# Side-chain preferences of an antibody Fv directed at TsaE

A tryptophan, the only one in the target, lay in a loop at the binding site, beside helices that mixed hydrophobic and acidic side chains. The target was TsaE, a tRNA threonylcarbamoyladenosine biosynthesis protein from Bacteroidota, and the binder was an antibody Fv. All structures and binding outcomes described here were predicted by computation, and none was measured.

Target sequence: MQIEIKKLETIQPAAREFIDQMGDRTVFAFYGGMGAGKTTFIKAVCKELGVTETVASPTFAIINEYKGGNGEPIYHFDFYRIHKLEEVFDFGYEDYLYSGHTCFIEWPELVEQILPENTVKLSIRETGDGSRIIESIS

Starting Fv: VH: QITLKESGPTLVKPTQTLTLTCTVSGFSLTEYGVNWIRQPPGKALEWLGVIYNKDIKFYNAAFMSRLTITKDNSKNQVVLTMNNMDPVDTATYYCARVGDGTGINVFGYWGQGTLVTVSS VL: DIQMTQSPSSLSASVGDRVTITCKASQDIYERLAWYQQKPGKAPKLLIYDATTLQTGVPDRFSGSGYGTDFTFTISSLQPEDIATYFCQQALTLPLTFGQGTKLEIK

Predicted starting complex, target first:
Amino acid sequence: MQIEIKKLETIQPAAREFIDQMGDRTVFAFYGGMGAGKTTFIKAVCKELGVTETVASPTFAIINEYKGGNGEPIYHFDFYRIHKLEEVFDFGYEDYLYSGHTCFIEWPELVEQILPENTVKLSIRETGDGSRIIESIS
Amino acid sequence: QITLKESGPTLVKPTQTLTLTCTVSGFSLTEYGVNWIRQPPGKALEWLGVIYNKDIKFYNAAFMSRLTITKDNSKNQVVLTMNNMDPVDTATYYCARVGDGTGINVFGYWGQGTLVTVSS
Amino acid sequence: DIQMTQSPSSLSASVGDRVTITCKASQDIYERLAWYQQKPGKAPKLLIYDATTLQTGVPDRFSGSGYGTDFTFTISSLQPEDIATYFCQQALTLPLTFGQGTKLEIK
């Protein structure tokens, strides 16, 4: 998978292209540093999936749950600010990652050992001209 | 006051099994995990593995085939077992816990360490 | 696995000198870098985490900087009690990995 976002105005077409390439895969892990555009792209994808709620990074919770246009849940994880990995185990993360529902994961590097084997691993990075590239890394 | 202390044999013969105990105080093993880290003489520290509050364990793949970490919450003890010891396993062995507010994977509390020598 | 490479392996300096030690990660670890001090016969002591954040109780002559793959540890004015081995650790992914250390001595 490789998707280019040449400018912010093209983010929704890029999100649609991503959805066309998702197939039957459900767990998507977004690698990349702060400010790479992970949350912005996840928001665009959620919008194309019919989410009408406000999509934001769950900075004080591990997970946000959204309702997609087809009525199915979409799970959005952010592991950046976890203080103890025990929080993830107590939360029961397996019920979400193995649910068969769409999962978008920010900061998967911190919890790589718990990711399902079939997780789609993606990098997002900014280029020198301000565009962004999303591509498979595994 | 948070403390960790390693105990066990200081001399092991090649092929024998090493068993080390980390005794903890000032925190609960139902709340925090404990990591094992070793330091061969004059070399870098090597992370061996971790046991978390629900017996969830992760091992360094380099040691996984001969390494077991267990615990007893009521005794405040975490036990490292390493099979088939070799002279290259001579090292100081530490147990460690994550620091307060440091985020995961950063060790603010260490035991004093115990030197284990593997020789004939 | 992420390899951590420190430079130099040893260093001699005078009291009052500025000391700089570098650490390079084999791949991007963002700010997930810790610095430890280890005195002979003692357990490591955490000095800095998240590349730049000073652990509580650590003197402010110690500092860290960097992001991504290249990190720097600095002692602004070396003191006699700073004789130790210093090493970095990446805190991003398992297995956790450490630099080989820099042995610091006073001239």
């Amino acid at each position: 998978m490789q998707i280019e976002i040449k400018k912010l105005e093209t983010i929704q077409p890029a999100a649609r292209e991503f959805i066309d390439q998702m197939g039957d895969r459900t767990v998507f892990a977004f690698y990349g540093g702060m400010g790479a555009g992970k949350t912005t792209f996840i928001k665009a994808v959620c919008k194309e999936l019919g989410v009408t709620e406000t999509v934001a990074s769950p900075t004080f919770a591990i997970i946000n749950e959204y309702k997609g246009g087809n009525g199915e849940p979409i799970y959005h994880f952010d592991f950046y600010r976890i203080h103890k990995l025990e929080e993830v185990f107590d939360f029961g993360y397996e019920d979400y990652l193995y649910s068969g529902h769409t999962c978008f994961i920010e900061w998967p590097e911190l919890v790589e050992q718990i990711l399902p084997e079939n997780t789609v691993k993606l990098s997002i990075r900014e280029t020198g001209d301000g565009s962004r590239i999303i591509e498979s890394i595994s | 006051q948070i403390t960790l202390k390693e105990s066990g044999p200081t001399l092991v013969k090649p092929t024998q099994t090493l068993t080390l105990t980390c005794t903890v105080s000032g925190f609960s093993l139902t709340e925090y995990g404990v990591n094992w880290i070793r330091q061969p003489p004059g070399k870098a520290l090597e992370w061996l593995g971790v046991i978390y509050n629900k017996d969830i364990k992760f091992y360094n793949a380099a040691f996984m085939s001969r390494l077991t970490i267990t615990k007893d919450n009521s005794k405040n003890q975490v036990v490292l077992t390493m099979n088939n010891m070799d002279p290259v396993d001579t090292a100081t062995y530490y147990c460690a816990r994550v620091g307060d507010g440091t985020g995961i994977n950063v060790f603010g509390y260490w035991g004093q360490g115990t030197l284990v020598t593997v020789s004939s | 696995d992420i390899q951590m490479t420190q430079s130099p392996s040893s260093l001699s300096a005078s009291v009052g000198d500025r000391v700089t030690i570098t650490c390079k990660a084999s791949q991007d670890i963002y700010e997930r870098l810790a610095w430890y001090q280890q005195k002979p016969g003692k357990a490591p002591k955490l000095l800095i985490y998240d590349a730049t954040t000073l652990q509580t109780g650590v003197p402010d002559r110690f500092s860290g900087s960097g992001y991504g793959t290249d990190f720097t540890f600095t002692i602004s004015s070396l003191q006699p009690e700073d004789i130790a081995t210093y090493f970095c650790q990446q805190a991003l992914t398992l297995p956790l990995t450490f630099g080989q250390g820099t042995k610091l001595e006073i001239k």

Residues were numbered sequentially along each chain, without an antibody numbering scheme. Heavy-chain and light-chain residues belonged to the binder. Each step made one mutation in the parent, meaning the best design up to that point, and was judged against it.

## 1. Heavy-chain I to P at position 56

Mutating I to P at heavy-chain position 56 left the modelled interaction essentially unchanged, and the parent was kept. Proline rested against target F89 as this CDR-H2 isoleucine had, and heavy-chain K54 also came to touch that ring. Either nonpolar side chain appeared adequate.

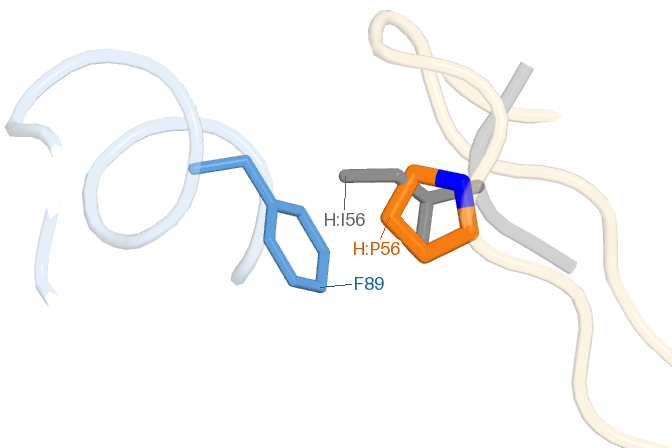
Heavy-chain I to P at position 56 beside target F89, with the old side chain in gray, the new one in orange and the target in blue. Dashes in these pictures mark polar contacts in a single prediction; only those that persist from model to model count as bonds in the text.

## 2. Heavy-chain Y to D at position 32

The calculation favored Y to D at heavy-chain position 32, and this variant became the parent. The CDR-H1 tyrosine had lain against target K84, whereas aspartate formed a salt bridge with it. Pairing with the lysine presumably outweighed the cost of bringing a negative charge near target E86.

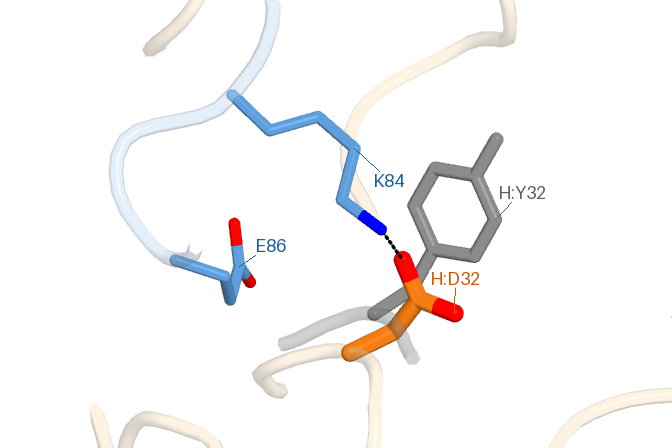
Heavy-chain Y to D at position 32, with target K84 and E86.

## 3. Heavy-chain E to S at position 31

E to S at heavy-chain position 31 made no appreciable difference to the prediction and was not retained. Both residues hydrogen-bonded to target K84 through the CDR-H1 backbone, which probably explained why the side chain mattered little.

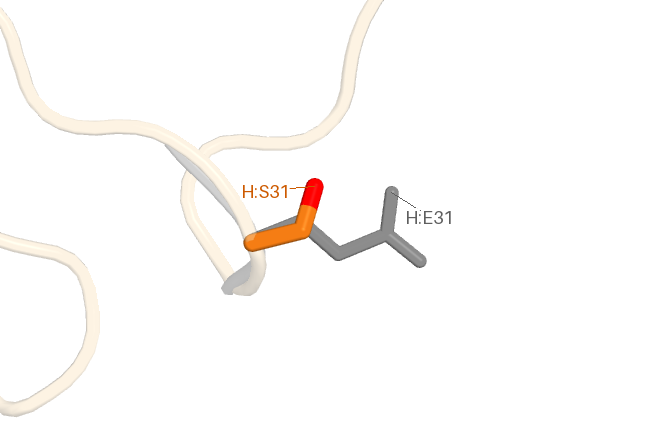
Heavy-chain E to S at position 31, with no target residue near enough to be drawn.

## 4. Heavy-chain Y to K at position 52

With Y to K at heavy-chain position 52, the modelled interaction became far weaker, and the mutation was discarded. The CDR-H2 tyrosine had covered target L85, E86 and F89. The lysine variant could not be placed reliably on the target, so its contacts were unknown. A flexible, charged chain was plausibly a poor substitute for a ring on this largely hydrophobic patch, despite the nearby glutamate.

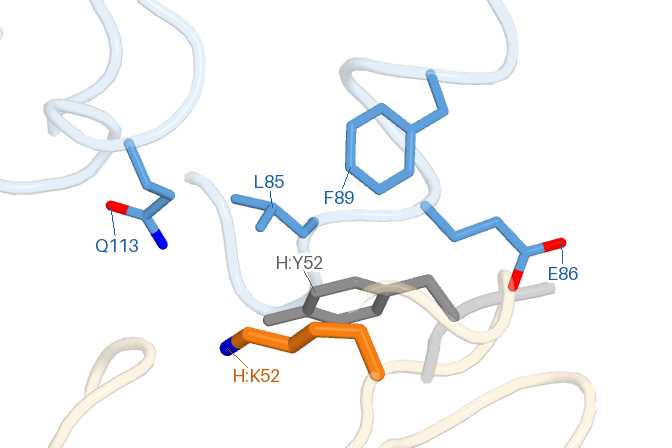
Heavy-chain Y to K at position 52, with target L85, E86, F89 and Q113.

## 5. Light-chain L to P at position 94

The calculation was indifferent to L to P at light-chain position 94, so the parent stood. Proline preserved the leucine's contact with target Q113. Next to it in CDR-L3, light-chain T93 exchanged its packing against target E109 for a hydrogen bond to that residue's backbone.

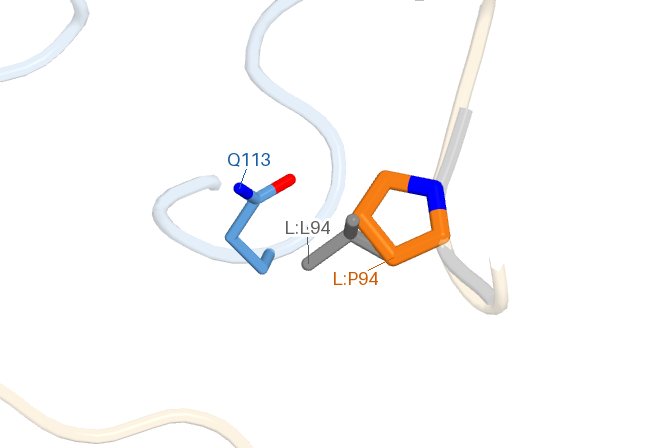
Light-chain L to P at position 94, beside target Q113.

## 6. Heavy-chain K to N at position 54

K to N at heavy-chain position 54 was about neutral in the model and was not carried forward. The CDR-H2 lysine had touched target D90 and formed a salt bridge with it, while asparagine leaned on target F89 instead. Among other shifts, heavy-chain I104 gained a main-chain hydrogen bond with target H83, and heavy-chain D32 no longer sat close to target E86. Either the salt bridge contributed little or these changes offset its loss.

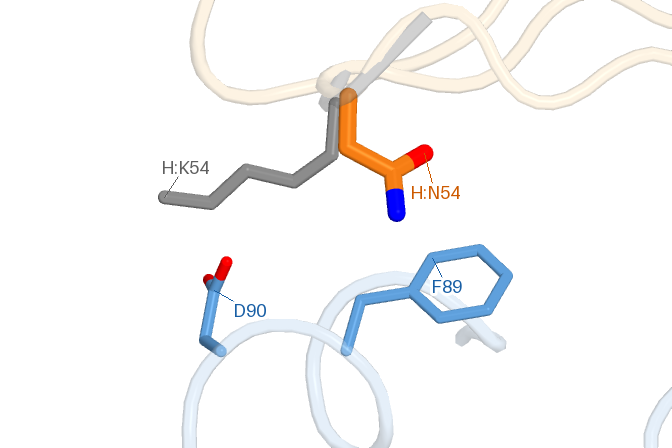
Heavy-chain K to N at position 54, with target F89 and D90.

## 7. Light-chain Y to T at position 30

The modelled interaction weakened after Y to T at light-chain position 30, and tyrosine was kept. From CDR-L1 it had spanned target G32, G33, W107 and E109, hydrogen-bonding to the glutamate. Threonine retained only the contact with W107, apparently being too short to reach the rest.

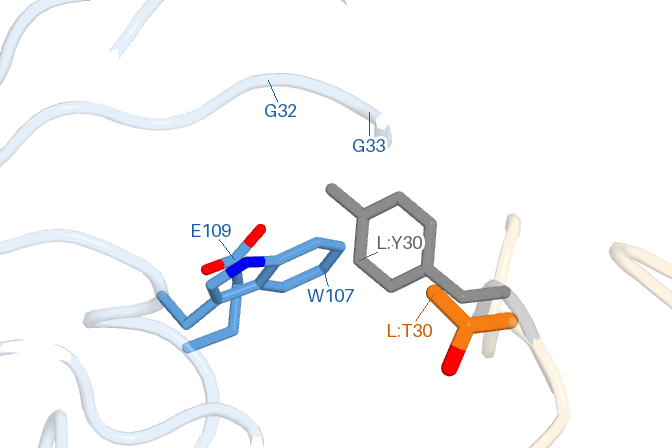
Light-chain Y to T at position 30, with target G32, G33, W107 and E109.

## 8. Heavy-chain I to Q at position 104

I to Q at heavy-chain position 104 was disfavored by the calculation and set aside. The CDR-H3 isoleucine had nestled among target I82, K84, L85 and L110. Glutamine packed only against I82, although the residue made hydrogen bonds to the backbone of target H83 and L110. Light-chain R32 also lost its bond to target Y80. The new polar contacts seemed insufficient to replace a branched hydrocarbon in mostly nonpolar surroundings.

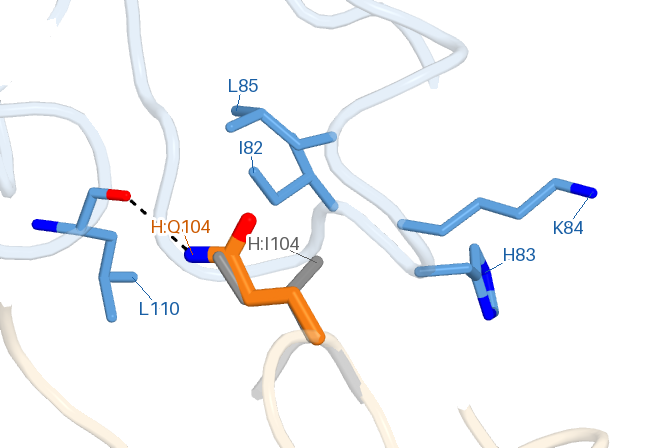
Heavy-chain I to Q at position 104, with target I82, H83, K84, L85 and L110.

## 9. Heavy-chain N to G at position 53

Changing N to G at heavy-chain position 53 gave a weaker modelled interaction, leaving the parent in place. Asparagine had pressed against target E86 and hydrogen-bonded to target D90, whereas glycine offered only a backbone hydrogen bond to E86. The missing side-chain contacts, perhaps with added flexibility in CDR-H2, were the likely cause.

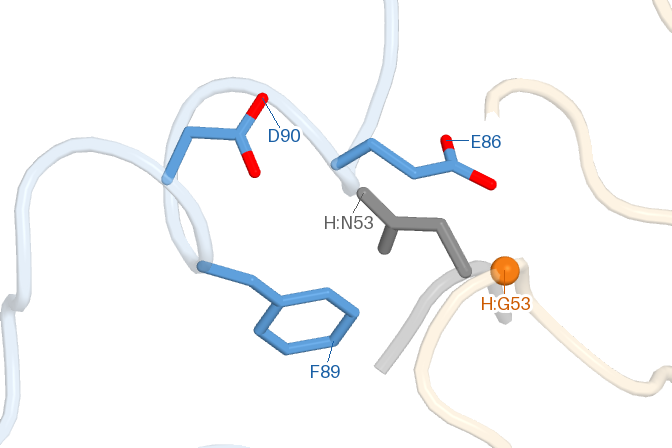
Heavy-chain N to G at position 53, with target E86, F89 and D90.

## 10. Heavy-chain N to Y at position 105

N to Y at heavy-chain position 105 strengthened the modelled interaction and joined heavy-chain D32 in the parent. This CDR-H3 asparagine had made no consistent contact with the target. Tyrosine lay against target L110 and hydrogen-bonded both to its backbone and to target Q113, suggesting that a ring with a polar tip suited this surface. Light-chain T93 again switched to bonding the backbone of target E109, a shift that had accompanied no gain in step 5.

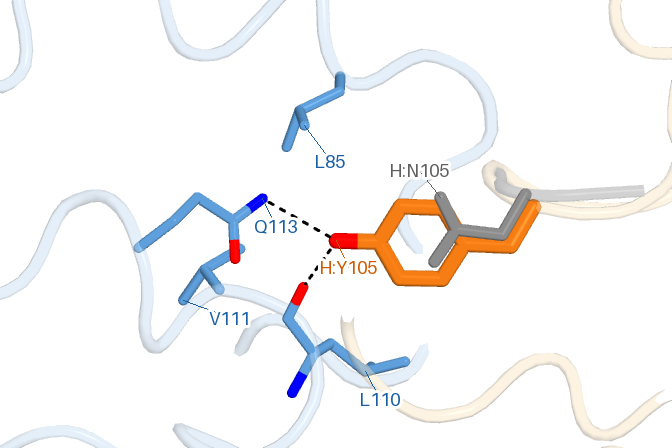
Heavy-chain N to Y at position 105, with target L85, L110, V111 and Q113.

## 11. Heavy-chain Y to R at position 105

The calculation disfavored Y to R at heavy-chain position 105, so tyrosine stayed. Arginine maintained the hydrogen bonds to target Q113 and the L110 backbone but lost the packing against L110, and light-chain T93 lost its bond to target E109. Hydrogen bonding alone therefore seemed not to account for the tyrosine's advantage.

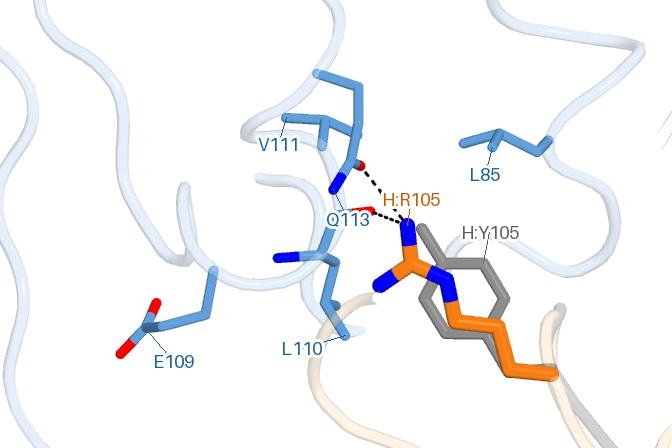
Heavy-chain Y to R at position 105, with target L85, E109, L110, V111 and Q113.

## 12. Heavy-chain Y to W at position 105

A far weaker modelled interaction followed Y to W at heavy-chain position 105, which was rejected. Tryptophan still bonded to the backbone of target L110, but packed against target L85 instead and lost the bond to Q113. Heavy-chain E31 and N53 also lost contacts with target K84 and E86, respectively. The larger ring may have fitted poorly and displaced the other heavy-chain loops.

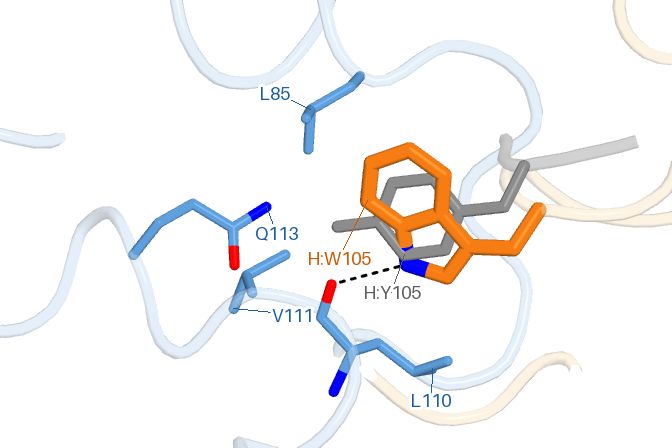
Heavy-chain Y to W at position 105, with target L85, L110, V111 and Q113.

## 13. Light-chain T to R at position 93

Predicted binding stayed about level with T to R at light-chain position 93, and the mutation was not adopted. The threonine's hydrogen bond to the backbone of target E109 gave way to a salt bridge with target E112, apparently an even exchange.

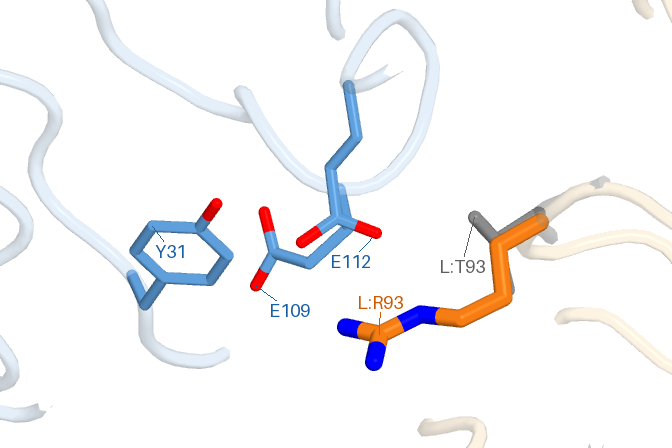
Light-chain T to R at position 93, with target Y31, E109 and E112.

## 14. Light-chain R to F at position 32

R to F at light-chain position 32 made the modelled interaction stronger and was retained. The CDR-L1 arginine had touched target L110 and hydrogen-bonded to the backbone of target Y80. Phenylalanine gave up that bond but settled against target Y80, W107 and L110. This cluster of aromatic and aliphatic side chains probably accommodated a neutral ring more readily than a charge.

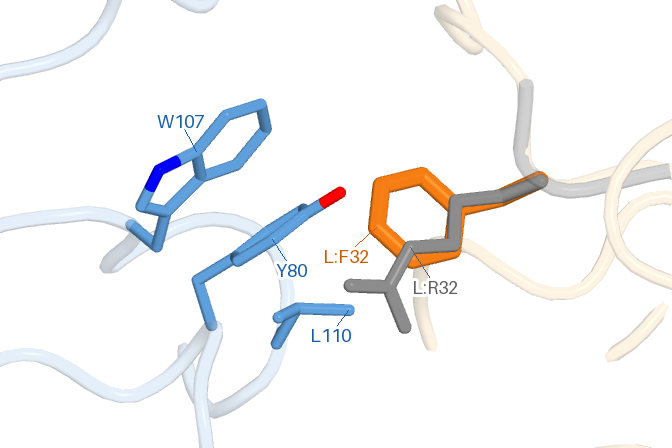
Light-chain R to F at position 32, with target Y80, W107 and L110.

## The resulting design and the preferences of the site

The best design overall combined heavy-chain D32 and Y105 with light-chain F32. The calculation favored it over the starting Fv by a large margin, and its interface was predicted with confidence.

Final Fv: VH: QITLKESGPTLVKPTQTLTLTCTVSGFSLTEDGVNWIRQPPGKALEWLGVIYNKDIKFYNAAFMSRLTITKDNSKNQVVLTMNNMDPVDTATYYCARVGDGTGIYVFGYWGQGTLVTVSS VL: DIQMTQSPSSLSASVGDRVTITCKASQDIYEFLAWYQQKPGKAPKLLIYDATTLQTGVPDRFSGSGYGTDFTFTISSLQPEDIATYFCQQALTLPLTFGQGTKLEIK

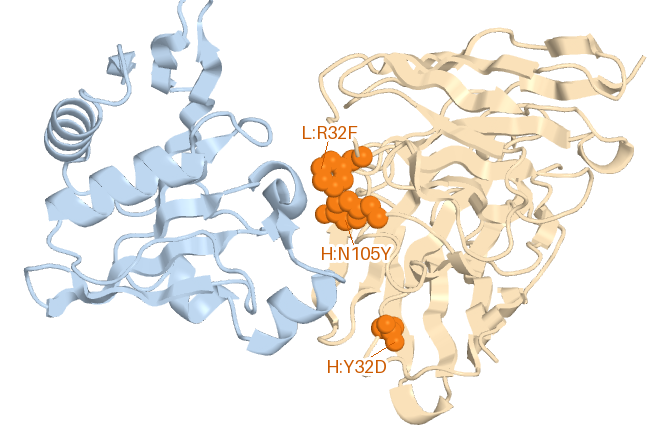
The whole final complex, with the target in pale blue, the binder in pale orange and the side chains that differ from the start as orange spheres.

The predictions favored well-fitted aromatic and aliphatic side chains over the target's hydrophobic surface: heavy-chain Y52 on L85 and F89, heavy-chain I104 among I82, L85 and L110, and light-chain Y30 and F32 around W107. At heavy-chain position 105 they preferred tyrosine, the only residue tried that both packed against target L110 and bonded to Q113. Short polar side chains were favored at heavy-chain D32, opposite target K84, and heavy-chain N53, opposite target D90. Heavy-chain positions 31, 54 and 56 and light-chain positions 93 and 94 each tolerated the one alternative tried.

The calculation argued against charged or polar replacements at heavy-chain positions 52 and 104, against shortening light-chain Y30 or heavy-chain N53, and against arginine or a bulkier ring at heavy-chain position 105.